# Minibinder variants against a Pseudomonas phage tail assembly chaperone-like protein

A proline at the start of a helix stood out in this site, framed by aromatic and other side chains from the binder's first helix. It belonged to the target, a phage tail assembly chaperone-like domain-containing protein from Pseudomonas, and the loop leading up to it lay against the binder's second helix. All structures and shifts in binding described here were computed from modelled interfaces, not measured.

Target sequence, possibly a single domain of the protein: MLFSVSTECFYDPKIHEQIPDDAIEVTLEEFQQLSTERNAGKRIVYEGGKLLVMEREPVVLSQEEIEAKERVWRDSAIADAQWLRDRHRDELELGLTTTLTAERFTELLVYLQALRDWPQSASFPEIEERPVSLPWMLKQPL

Starting minibinder, 82 residues: SERAKWLQYAVEFLEMILEAVDEGDFAVLYYLLGGMKVAGEMLPGKKPMIDAMKERVRPAIKKGDKAEMRRAANELLARINQ

The two are predicted to dock like this:
Amino acid sequence: MLFSVSTECFYDPKIHEQIPDDAIEVTLEEFQQLSTERNAGKRIVYEGGKLLVMEREPVVLSQEEIEAKERVWRDSAIADAQWLRDRHRDELELGLTTTLTAERFTELLVYLQALRDWPQSASFPEIEERPVSLPWMLKQPL
Amino acid sequence: SERAKWLQYAVEFLEMILEAVDEGDFAVLYYLLGGMKVAGEMLPGKKPMIDAMKERVRPAIKKGDKAEMRRAANELLARINQ
């Protein structure tokens, strides 16, 4: 088993045909330990002739990048919830008993409108200040 | 009743918080704290204890201290229906 600092990946010569030139052989015990630390979010570096585990510096995003990611989240949240509105309206048009109560449908519409307005909020893009979906909405499949 | 509904929502949010702690999903955890904020606004008599829980969990997220996150959430869960 080999580890490349440049790609941050483990390689098995029996499987991988292309292996980075900086790849360093690791024992099974090292692989298990290093894999665990990397999966915990730590960084592995090569210094003093050996692999060392270090804390990873947080990714620093510009304000514009943070806001763009939050708009992507908002668009995805609308898309995920919109099928519930569509189903309810289809059920009403077909004369079926609706899956959502009228109260839950009203809560859904309030939530969808809050999502549309989210980028204009003074609190945008703070995750704790996001429009809140109720527990029954959060239990729906994504 | 409206109060009973929001008590149930608060409990469900807390259970989701505990699940998110176990899974290590800290983005979802911040979002669920937003749900607890709304529950506190709908339950004025419970707001101080909800806010106290949030003020313990928020720093624990930054430190990755799952045990403190669980303690704060479980203490509120034990008290919120009283």

Each mutant was made from the best binder so far, called the baseline, and ranked against it.

Mutant 1. Arginine 58, in the binder's third helix, was changed to histidine. The arginine had rested against target Glu128 and formed a salt bridge with it. The mutant ranked about the same, and the baseline was kept. His58 made a hydrogen bond to Glu128, while binder Lys54 picked up a salt bridge to that glutamate. These new polar contacts may have made up for the lost one.

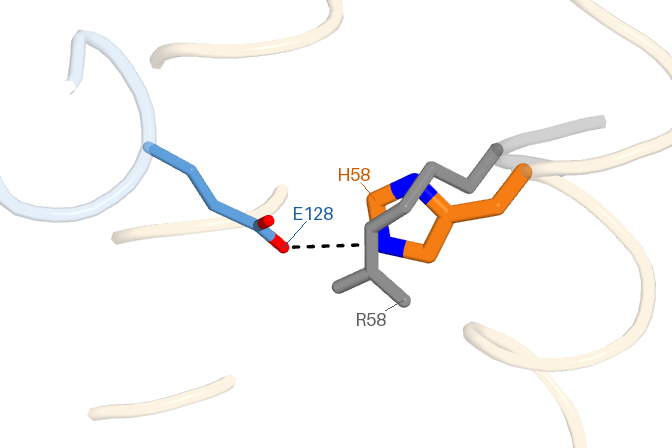
Arginine 58 to histidine beside target Glu128, with the old side chain in gray, the new one in orange and the target in blue. The close-ups each come from a single predicted structure, whose polar contacts are dashed; some don't hold up in repeat predictions, and the text doesn't count them.

Mutant 2. Glycine 35 of the second helix, which had only grazed target Val132, was changed to arginine. The predicted effect was strongly negative, and the change was dropped. The binder could not be placed reliably, leaving no new contacts to inspect. Glycine has no side chain, so it may have let the helix approach the target loop more closely than arginine could.

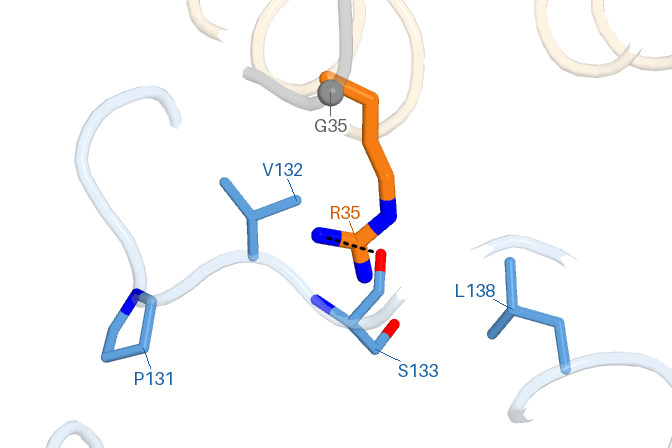
Glycine 35 to arginine, with target Pro131, Val132, Ser133 and Leu138.

Mutant 3. The same position next to target Val132 was changed again, glycine 35 to isoleucine. This mutant ranked far worse and was discarded. Again no dependable bound arrangement emerged. A branched hydrophobic residue had fared as poorly as a long charged one, which suggested that the trouble was lack of room.

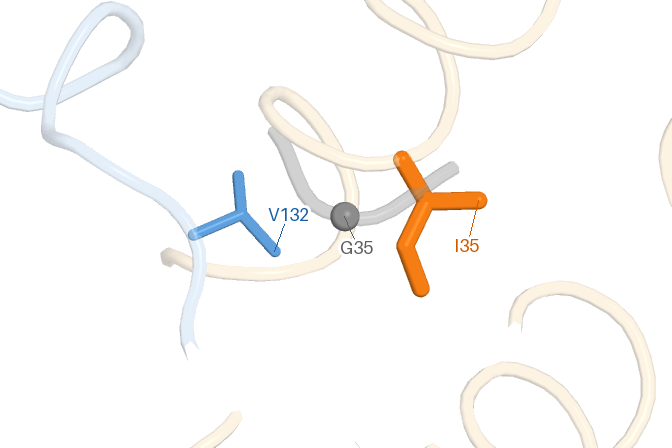
Glycine 35 to isoleucine, next to target Val132.

Mutant 4. Phenylalanine 13 in the first helix was changed to tyrosine. Its ring had lain against target Val132 and Pro135. The modelled interface improved, and the mutant became the baseline. Tyr13 stayed on Pro135 and made a hydrogen bond to the backbone of target Ser133, while binder Tyr31 gained contact with Val132. The added hydroxyl probably helped by pairing with a polar group of the loop while the ring still covered the proline.

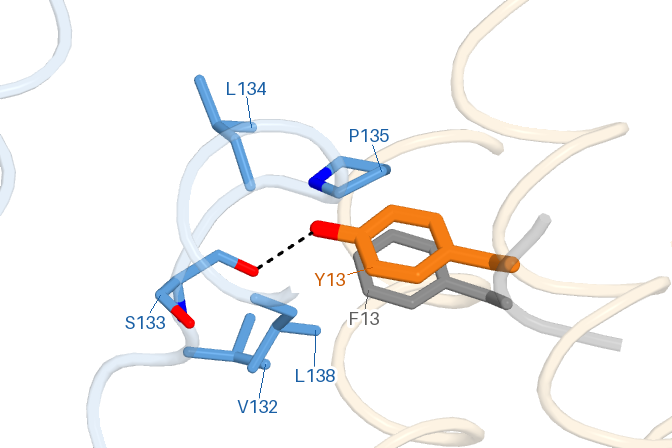
Phenylalanine 13 to tyrosine, among target Val132, Ser133, Leu134, Pro135 and Leu138.

Mutant 5. Two changes came together, methionine 16 to histidine and glycine 35 to tryptophan. Met16, in the first helix, had contacted target Pro135, Leu138 and Lys139, and Gly35 had brushed target Val132. The pair was predicted to diminish binding sharply and was not kept. No trustworthy complex was obtained. Given the earlier results at position 35, the bulky tryptophan was the likelier cause, though the effect of the histidine could not be separated.

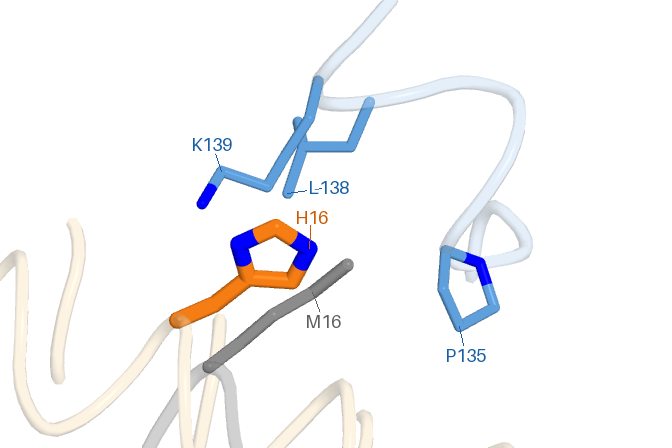
Methionine 16 to histidine, with target Pro135, Leu138 and Lys139.

Mutant 6. Lysine 5, early in the first helix, was changed to isoleucine. It had formed salt bridges with target Glu103 and Glu107. The modelled interface deteriorated, so the lysine stayed. Ile5 scarcely reached Glu107 and offered no charge to either glutamate. Binder Glu2 no longer sat near the like charge of target Glu103, but that relief apparently did not repay the lost salt bridges.

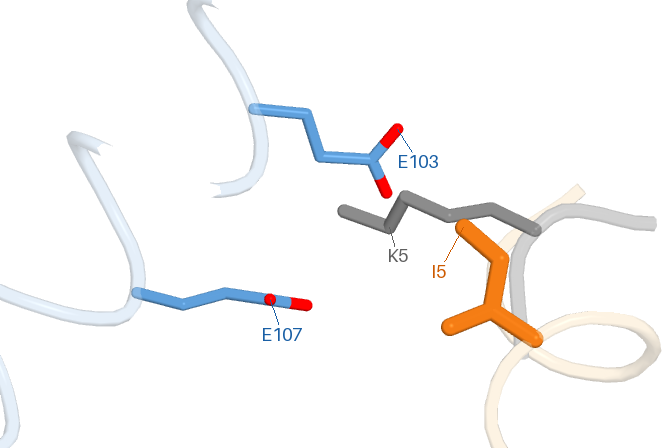
Lysine 5 to isoleucine, opposite target Glu103 and Glu107.

Mutant 7. This mutant combined methionine 16 to phenylalanine with lysine 54 to arginine. Met16 had rested on target Pro135, Leu138 and Lys139, whereas Lys54 in the third helix had no consistent partner on the target. The predicted effect was positive, and both changes entered the baseline. Phe16 met the same residues as the methionine, and Arg54 formed a salt bridge with target Glu128. A broad, rigid ring may have covered its patch better, and the charge pair may have contributed, but this comparison could not divide the credit.

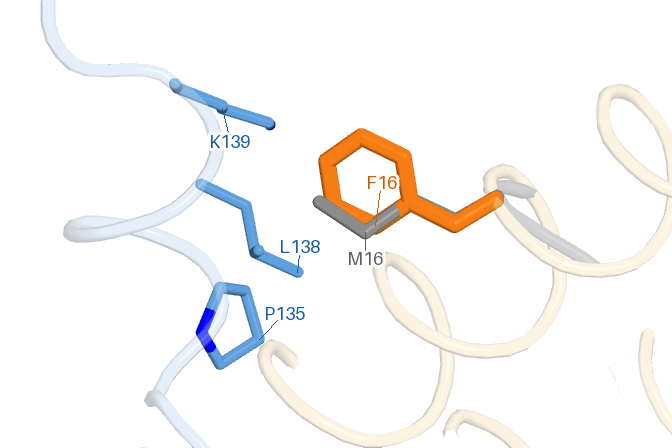
Methionine 16 to phenylalanine near target Pro135, Leu138 and Lys139, with the old binder laid onto the new pose.

Mutant 8. Glycine 64, in a binder loop with no lasting target contact, was changed to phenylalanine. The mutant ranked worse and was set aside. Phe64 did not engage the target either, so the contacts did not explain the result. One possibility was that the loop needed a backbone conformation that glycine adopts more easily.

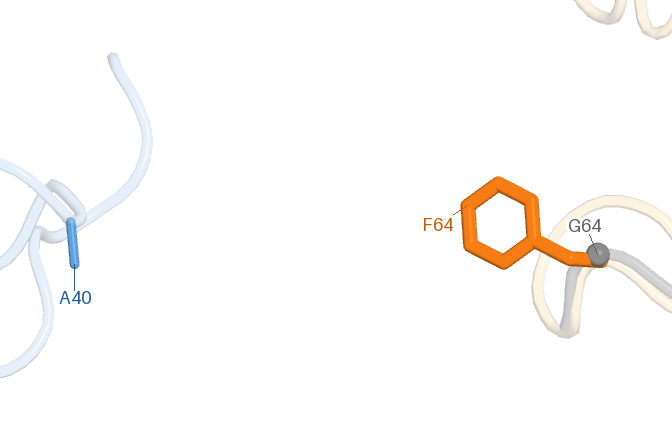
Glycine 64 to phenylalanine, with target Ala40 drawn.

Mutant 9. The second helix received two changes, tyrosine 30 to glutamine and leucine 33 to lysine. Tyr30 had lain against target Ile127 and Glu128, and Leu33 against Glu128. Together they were predicted to diminish binding, and neither was retained. Gln30 only skimmed the tyrosine's former partners, while Lys33 formed a salt bridge with Glu128. The new charge pair seemed not to compensate for the lost packing, although either change could have been responsible.

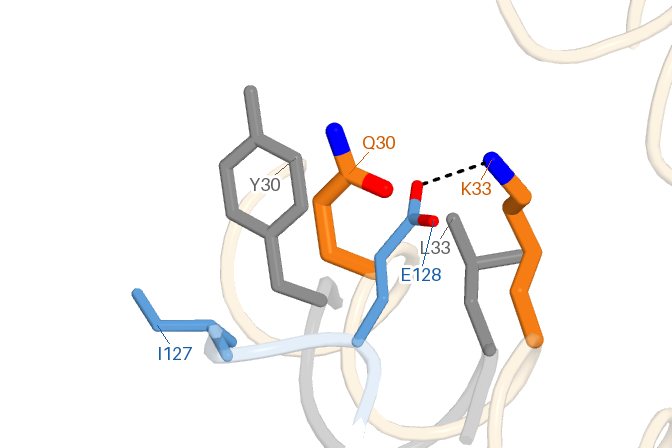
Tyrosine 30 to glutamine and leucine 33 to lysine, beside target Ile127 and Glu128.

Mutant 10. Alanine 27 in the second helix, in light contact with target Ile127, was changed to glutamate. The change was predicted to boost binding and was carried forward. Glu27 settled against Ile127 and formed a salt bridge with target Arg130. Binder Tyr31 gained hydrogen bonds to target Tyr111 and the backbone of target Pro131, while binder Tyr9 lost one to target Glu107. Glutamate probably suited the spot because its methylene groups could meet the isoleucine while its carboxylate reached the arginine.

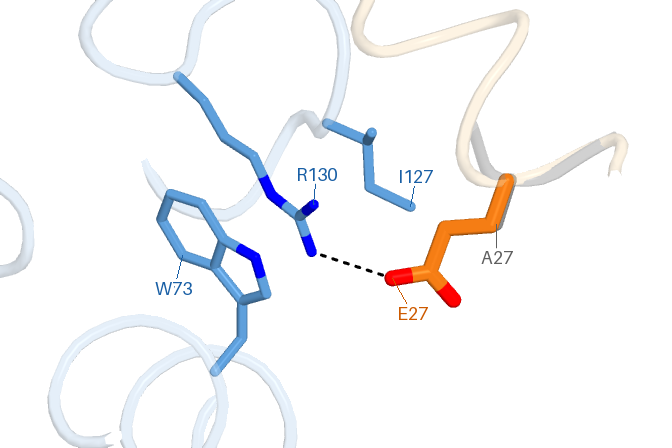
Alanine 27 to glutamate, with target Trp73, Ile127 and Arg130.

Mutant 11. Lysine 37, which linked the second helix to target Glu129 through a salt bridge, was changed to arginine. The predicted effect was neutral, and the baseline stood. Arg37 preserved the salt bridge, leaned on Glu129 and made a hydrogen bond to the backbone of target Glu128. Binder Tyr31 lost its bond to target Tyr111. Either positive residue appeared adequate here, and the added local contacts brought no net advantage.

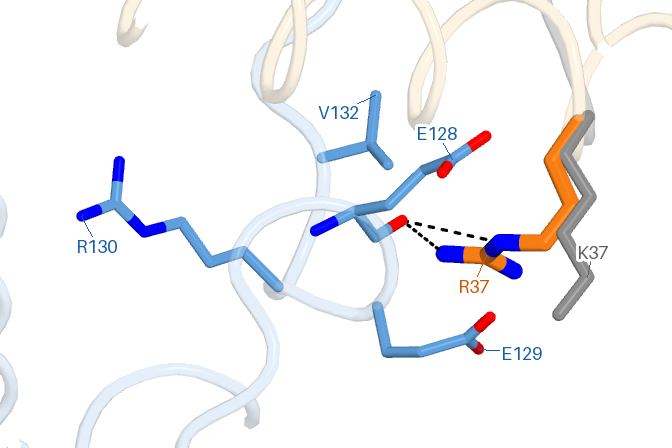
Lysine 37 to arginine, with target Glu128, Glu129, Arg130 and Val132.

Mutant 12. Arginine 58, still paired by charge with target Glu128, was changed to tyrosine. The predicted effect was negative, and the arginine was kept. Tyr58 lay against Glu128 without a salt bridge or hydrogen bond. Binder Tyr30 and Leu33 lost their packing on target Ile127 and Glu128, respectively, and binder Tyr31 lost its bond to the target Pro131 backbone, although the bond from binder Tyr9 to target Glu107 returned. Since histidine had been tolerated earlier, the position seemed to favor a polar link to Glu128 that left the neighboring helix largely undisturbed.

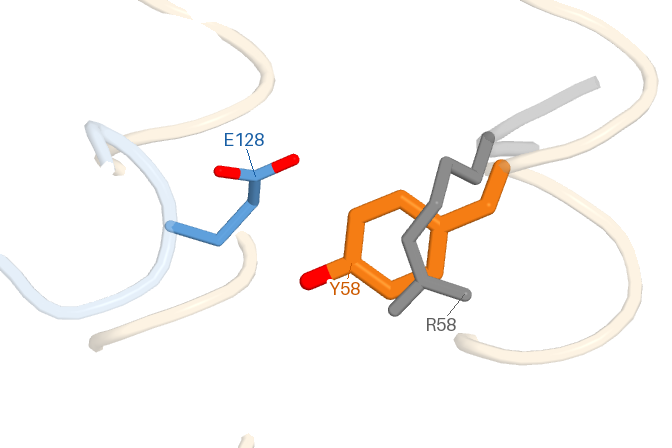
Arginine 58 to tyrosine, next to target Glu128.

Mutant 13. Arginine 54, the third helix's other salt-bridge partner for target Glu128, was changed back to lysine. The ranking hardly moved, and Arg54 remained in the baseline. Lys54 made only glancing contact with Glu128, and binder Tyr31 lost its bond to target Tyr111. The salt bridge from position 54 therefore seemed dispensable, which pointed to Phe16 as the main source of the gain in mutant 7.

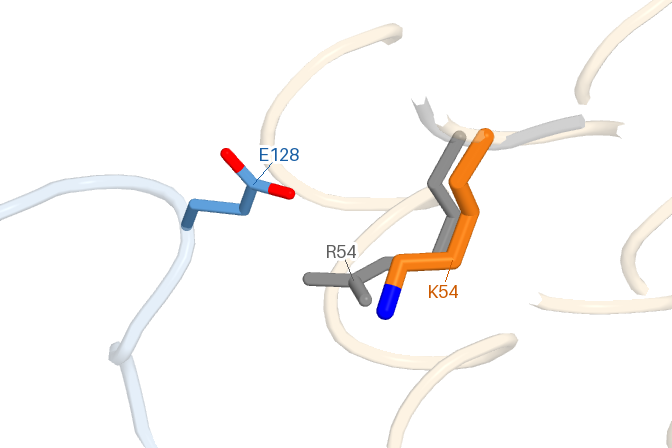
Arginine 54 to lysine, near target Glu128.

Mutant 14. Glutamate 12 to glutamine was paired with glutamate 27 to tyrosine. Glu12, in the first helix, had touched target Pro135 and Lys139 and formed a salt bridge with the lysine. Glu27 had touched target Ile127 and bridged to target Arg130. The modelled interface deteriorated greatly, and the pair was rejected. Gln12 and Tyr27 still met Pro135 and Ile127, respectively, but both salt bridges were gone, as were the bonds from binder Tyr31 to target Tyr111 and Pro131. Removing the negative charges opposite these basic residues was the likely cause, with the share of each unknown.

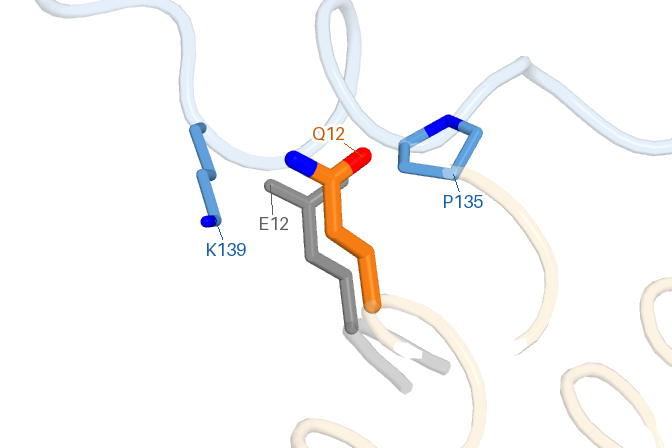
Glutamate 12 to glutamine, with target Pro135 and Lys139.

Mutant 15. The changes were glutamate 12 to methionine and tyrosine 31 to phenylalanine. Glu12 had lain on target Pro135 and paired with target Lys139. Tyr31, in the second helix, had nestled against target Trp73, Arg130 and Ser133, with hydrogen bonds to target Tyr111 and the backbone of Pro131 and Ser133. The mutant ranked far worse and was not carried forward. Met12 kept only Pro135, and Phe31 merely grazed target Trp73 and Val132. Binder Glu27 and Tyr30 also came away from target Ile127. The lost charge pair, a looser seating of the second helix, or both could have accounted for the drop.

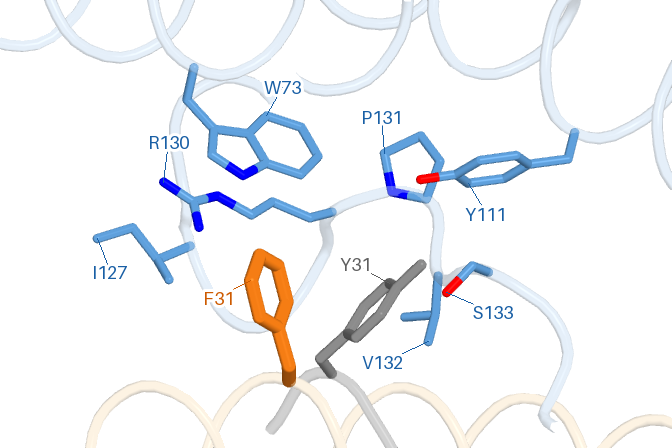
Tyrosine 31 to phenylalanine, among target Trp73, Tyr111, Ile127 and the loop from Arg130 to Ser133.

Mutant 16. Tyrosine 31, with the same packing and hydrogen bonds around target Trp73, Tyr111 and the loop, was changed on its own to methionine. Predicted binding was essentially unchanged, and the baseline kept its tyrosine. Met31 made none of the hydrogen bonds but still fitted against target Trp73 and Arg130, and binder Tyr9 regained its bond to target Glu107. Filling this space thus seemed to matter more than the hydroxyl. That raised suspicion of the Glu12 change in mutant 15, without clearing the phenylalanine, which had packed poorly.

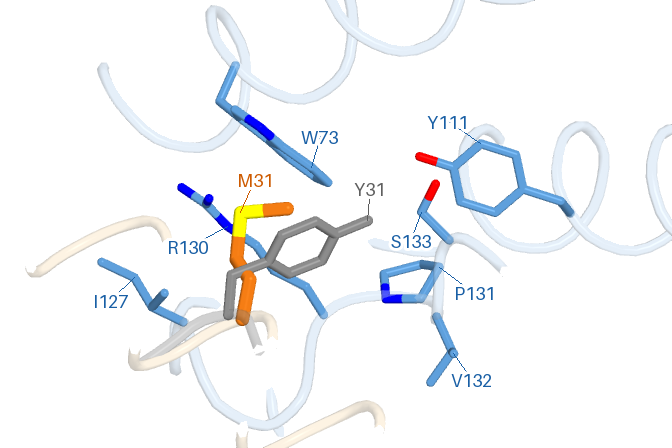
Tyrosine 31 to methionine, among target Trp73, Tyr111, Ile127 and the loop from Arg130 to Ser133.

Mutant 17. Tyrosine 13 was changed to threonine. In the baseline it had contacted target Val132 and Pro135 and bonded to the backbone of target Ser133. A large loss of binding was predicted, so the tyrosine stayed. The binder's position on the target became uncertain. Threonine also carries a hydroxyl, but it was probably too short to reach the loop or to replace the surface that either aromatic ring had provided.

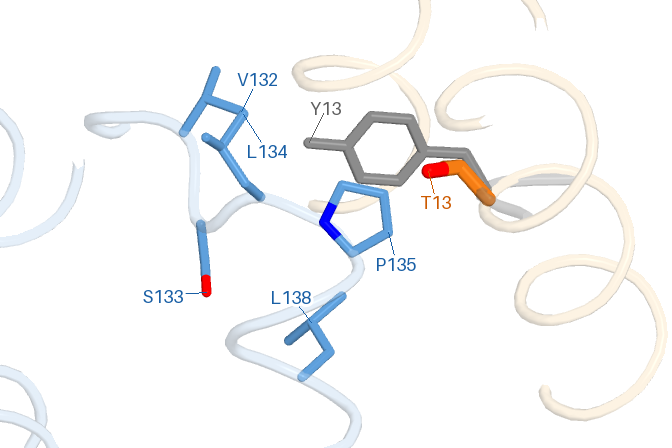
Tyrosine 13 to threonine near target Val132, Ser133, Leu134, Pro135 and Leu138, with the mutant laid onto the earlier design's pose.

Mutant 18. Leucine 33 to lysine was combined with arginine 58 to tyrosine. Both old residues had met target Glu128, the leucine by packing and the arginine by a salt bridge. The predicted effect was strongly negative, and the baseline was unchanged. Lys33 bridged to target Glu128 and Glu129, but Tyr58 had no regular contact. Binder Phe26 and Tyr30 found new packing on target Ile127 and Val132, respectively, while binder Glu27 lost both Ile127 and its salt bridge to target Arg130. The second helix may have shifted at the expense of a useful charge pair. Tyr58 had already ranked worse alone, whereas Lys33 had not been isolated.

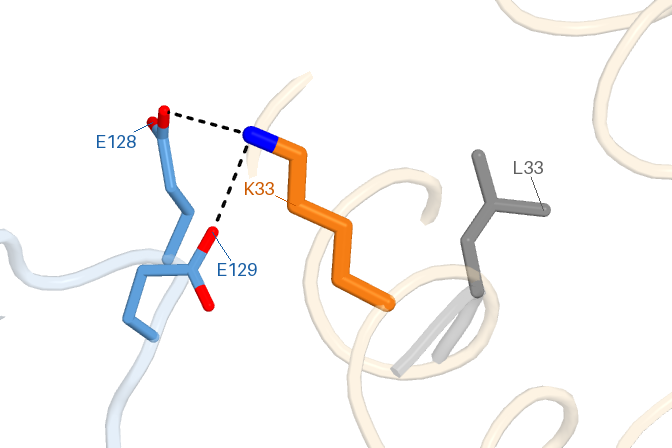
Leucine 33 to lysine beside target Glu128 and Glu129, with the old binder laid onto the new pose.

Mutant 19. Valine 28, a second-helix residue with no persistent target contact, was changed to glutamine. The mutant ranked better and became the baseline. Gln28 just reached target Leu138, and binder Tyr13 gained packing against the same leucine. Because the direct contact was so light, the benefit may have come partly from a better seating of Tyr13.

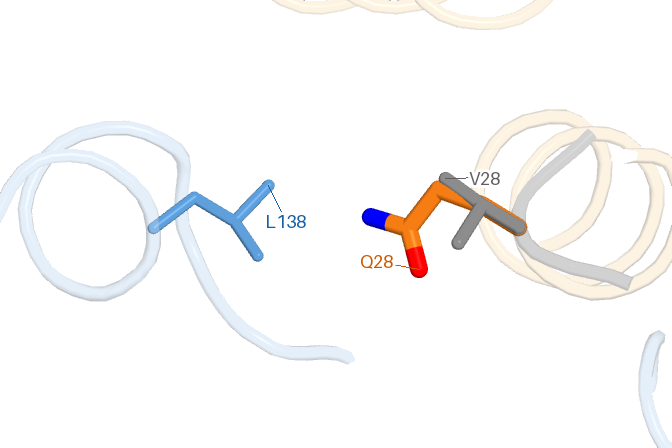
Valine 28 to glutamine, near target Leu138.

Mutant 19 was the best design overall. It ranked far better than the start, and its interface was predicted with confidence. It carried phenylalanine 13 to tyrosine, methionine 16 to phenylalanine, alanine 27 to glutamate, valine 28 to glutamine and lysine 54 to arginine.

Final sequence: SERAKWLQYAVEYLEFILEAVDEGDFEQLYYLLGGMKVAGEMLPGKKPMIDAMRERVRPAIKKGDKAEMRRAANELLARINQ

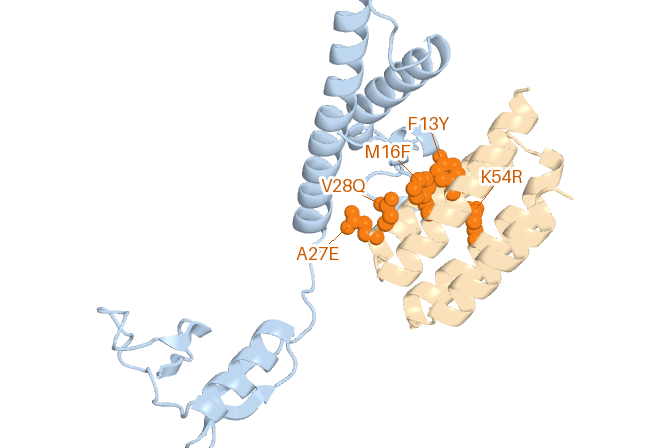
The whole final complex, with the target in pale blue, the binder in pale orange and the side chains that differ from the start as orange spheres.

At the center of the site, the predictions favored aromatic residues around target Pro135. Binder position 13 did best as tyrosine, which combined ring packing with a hydrogen bond to the target Ser133 backbone, and position 16 appeared to prefer phenylalanine. Glutamine was favored over valine at position 28, beside target Leu138. Position 31 accepted tyrosine or methionine, both of which filled the space against target Trp73 and Arg130. Binder Trp6, Tyr9 and Val38 supplied further packing but were never varied.

Around this center, the predictions favored complementary charges: binder Lys5 opposite target Glu103 and Glu107, binder Glu27 opposite target Arg130, and probably binder Glu12 opposite target Lys139. Lysine and arginine served about equally at binder positions 37 and 54, and position 58 accepted arginine or histidine as a polar partner for target Glu128.

The changes to avoid, by the same predictions, were bulky residues in place of binder Gly35, a short residue such as threonine at 13, loss of the charge at 5, tyrosine at 58 and phenylalanine at loop position 64. Binder Tyr30 and Leu33 also looked worth keeping, although they were only changed in pairs, because mutants that traded established contacts for new salt bridges from position 33 ranked worse.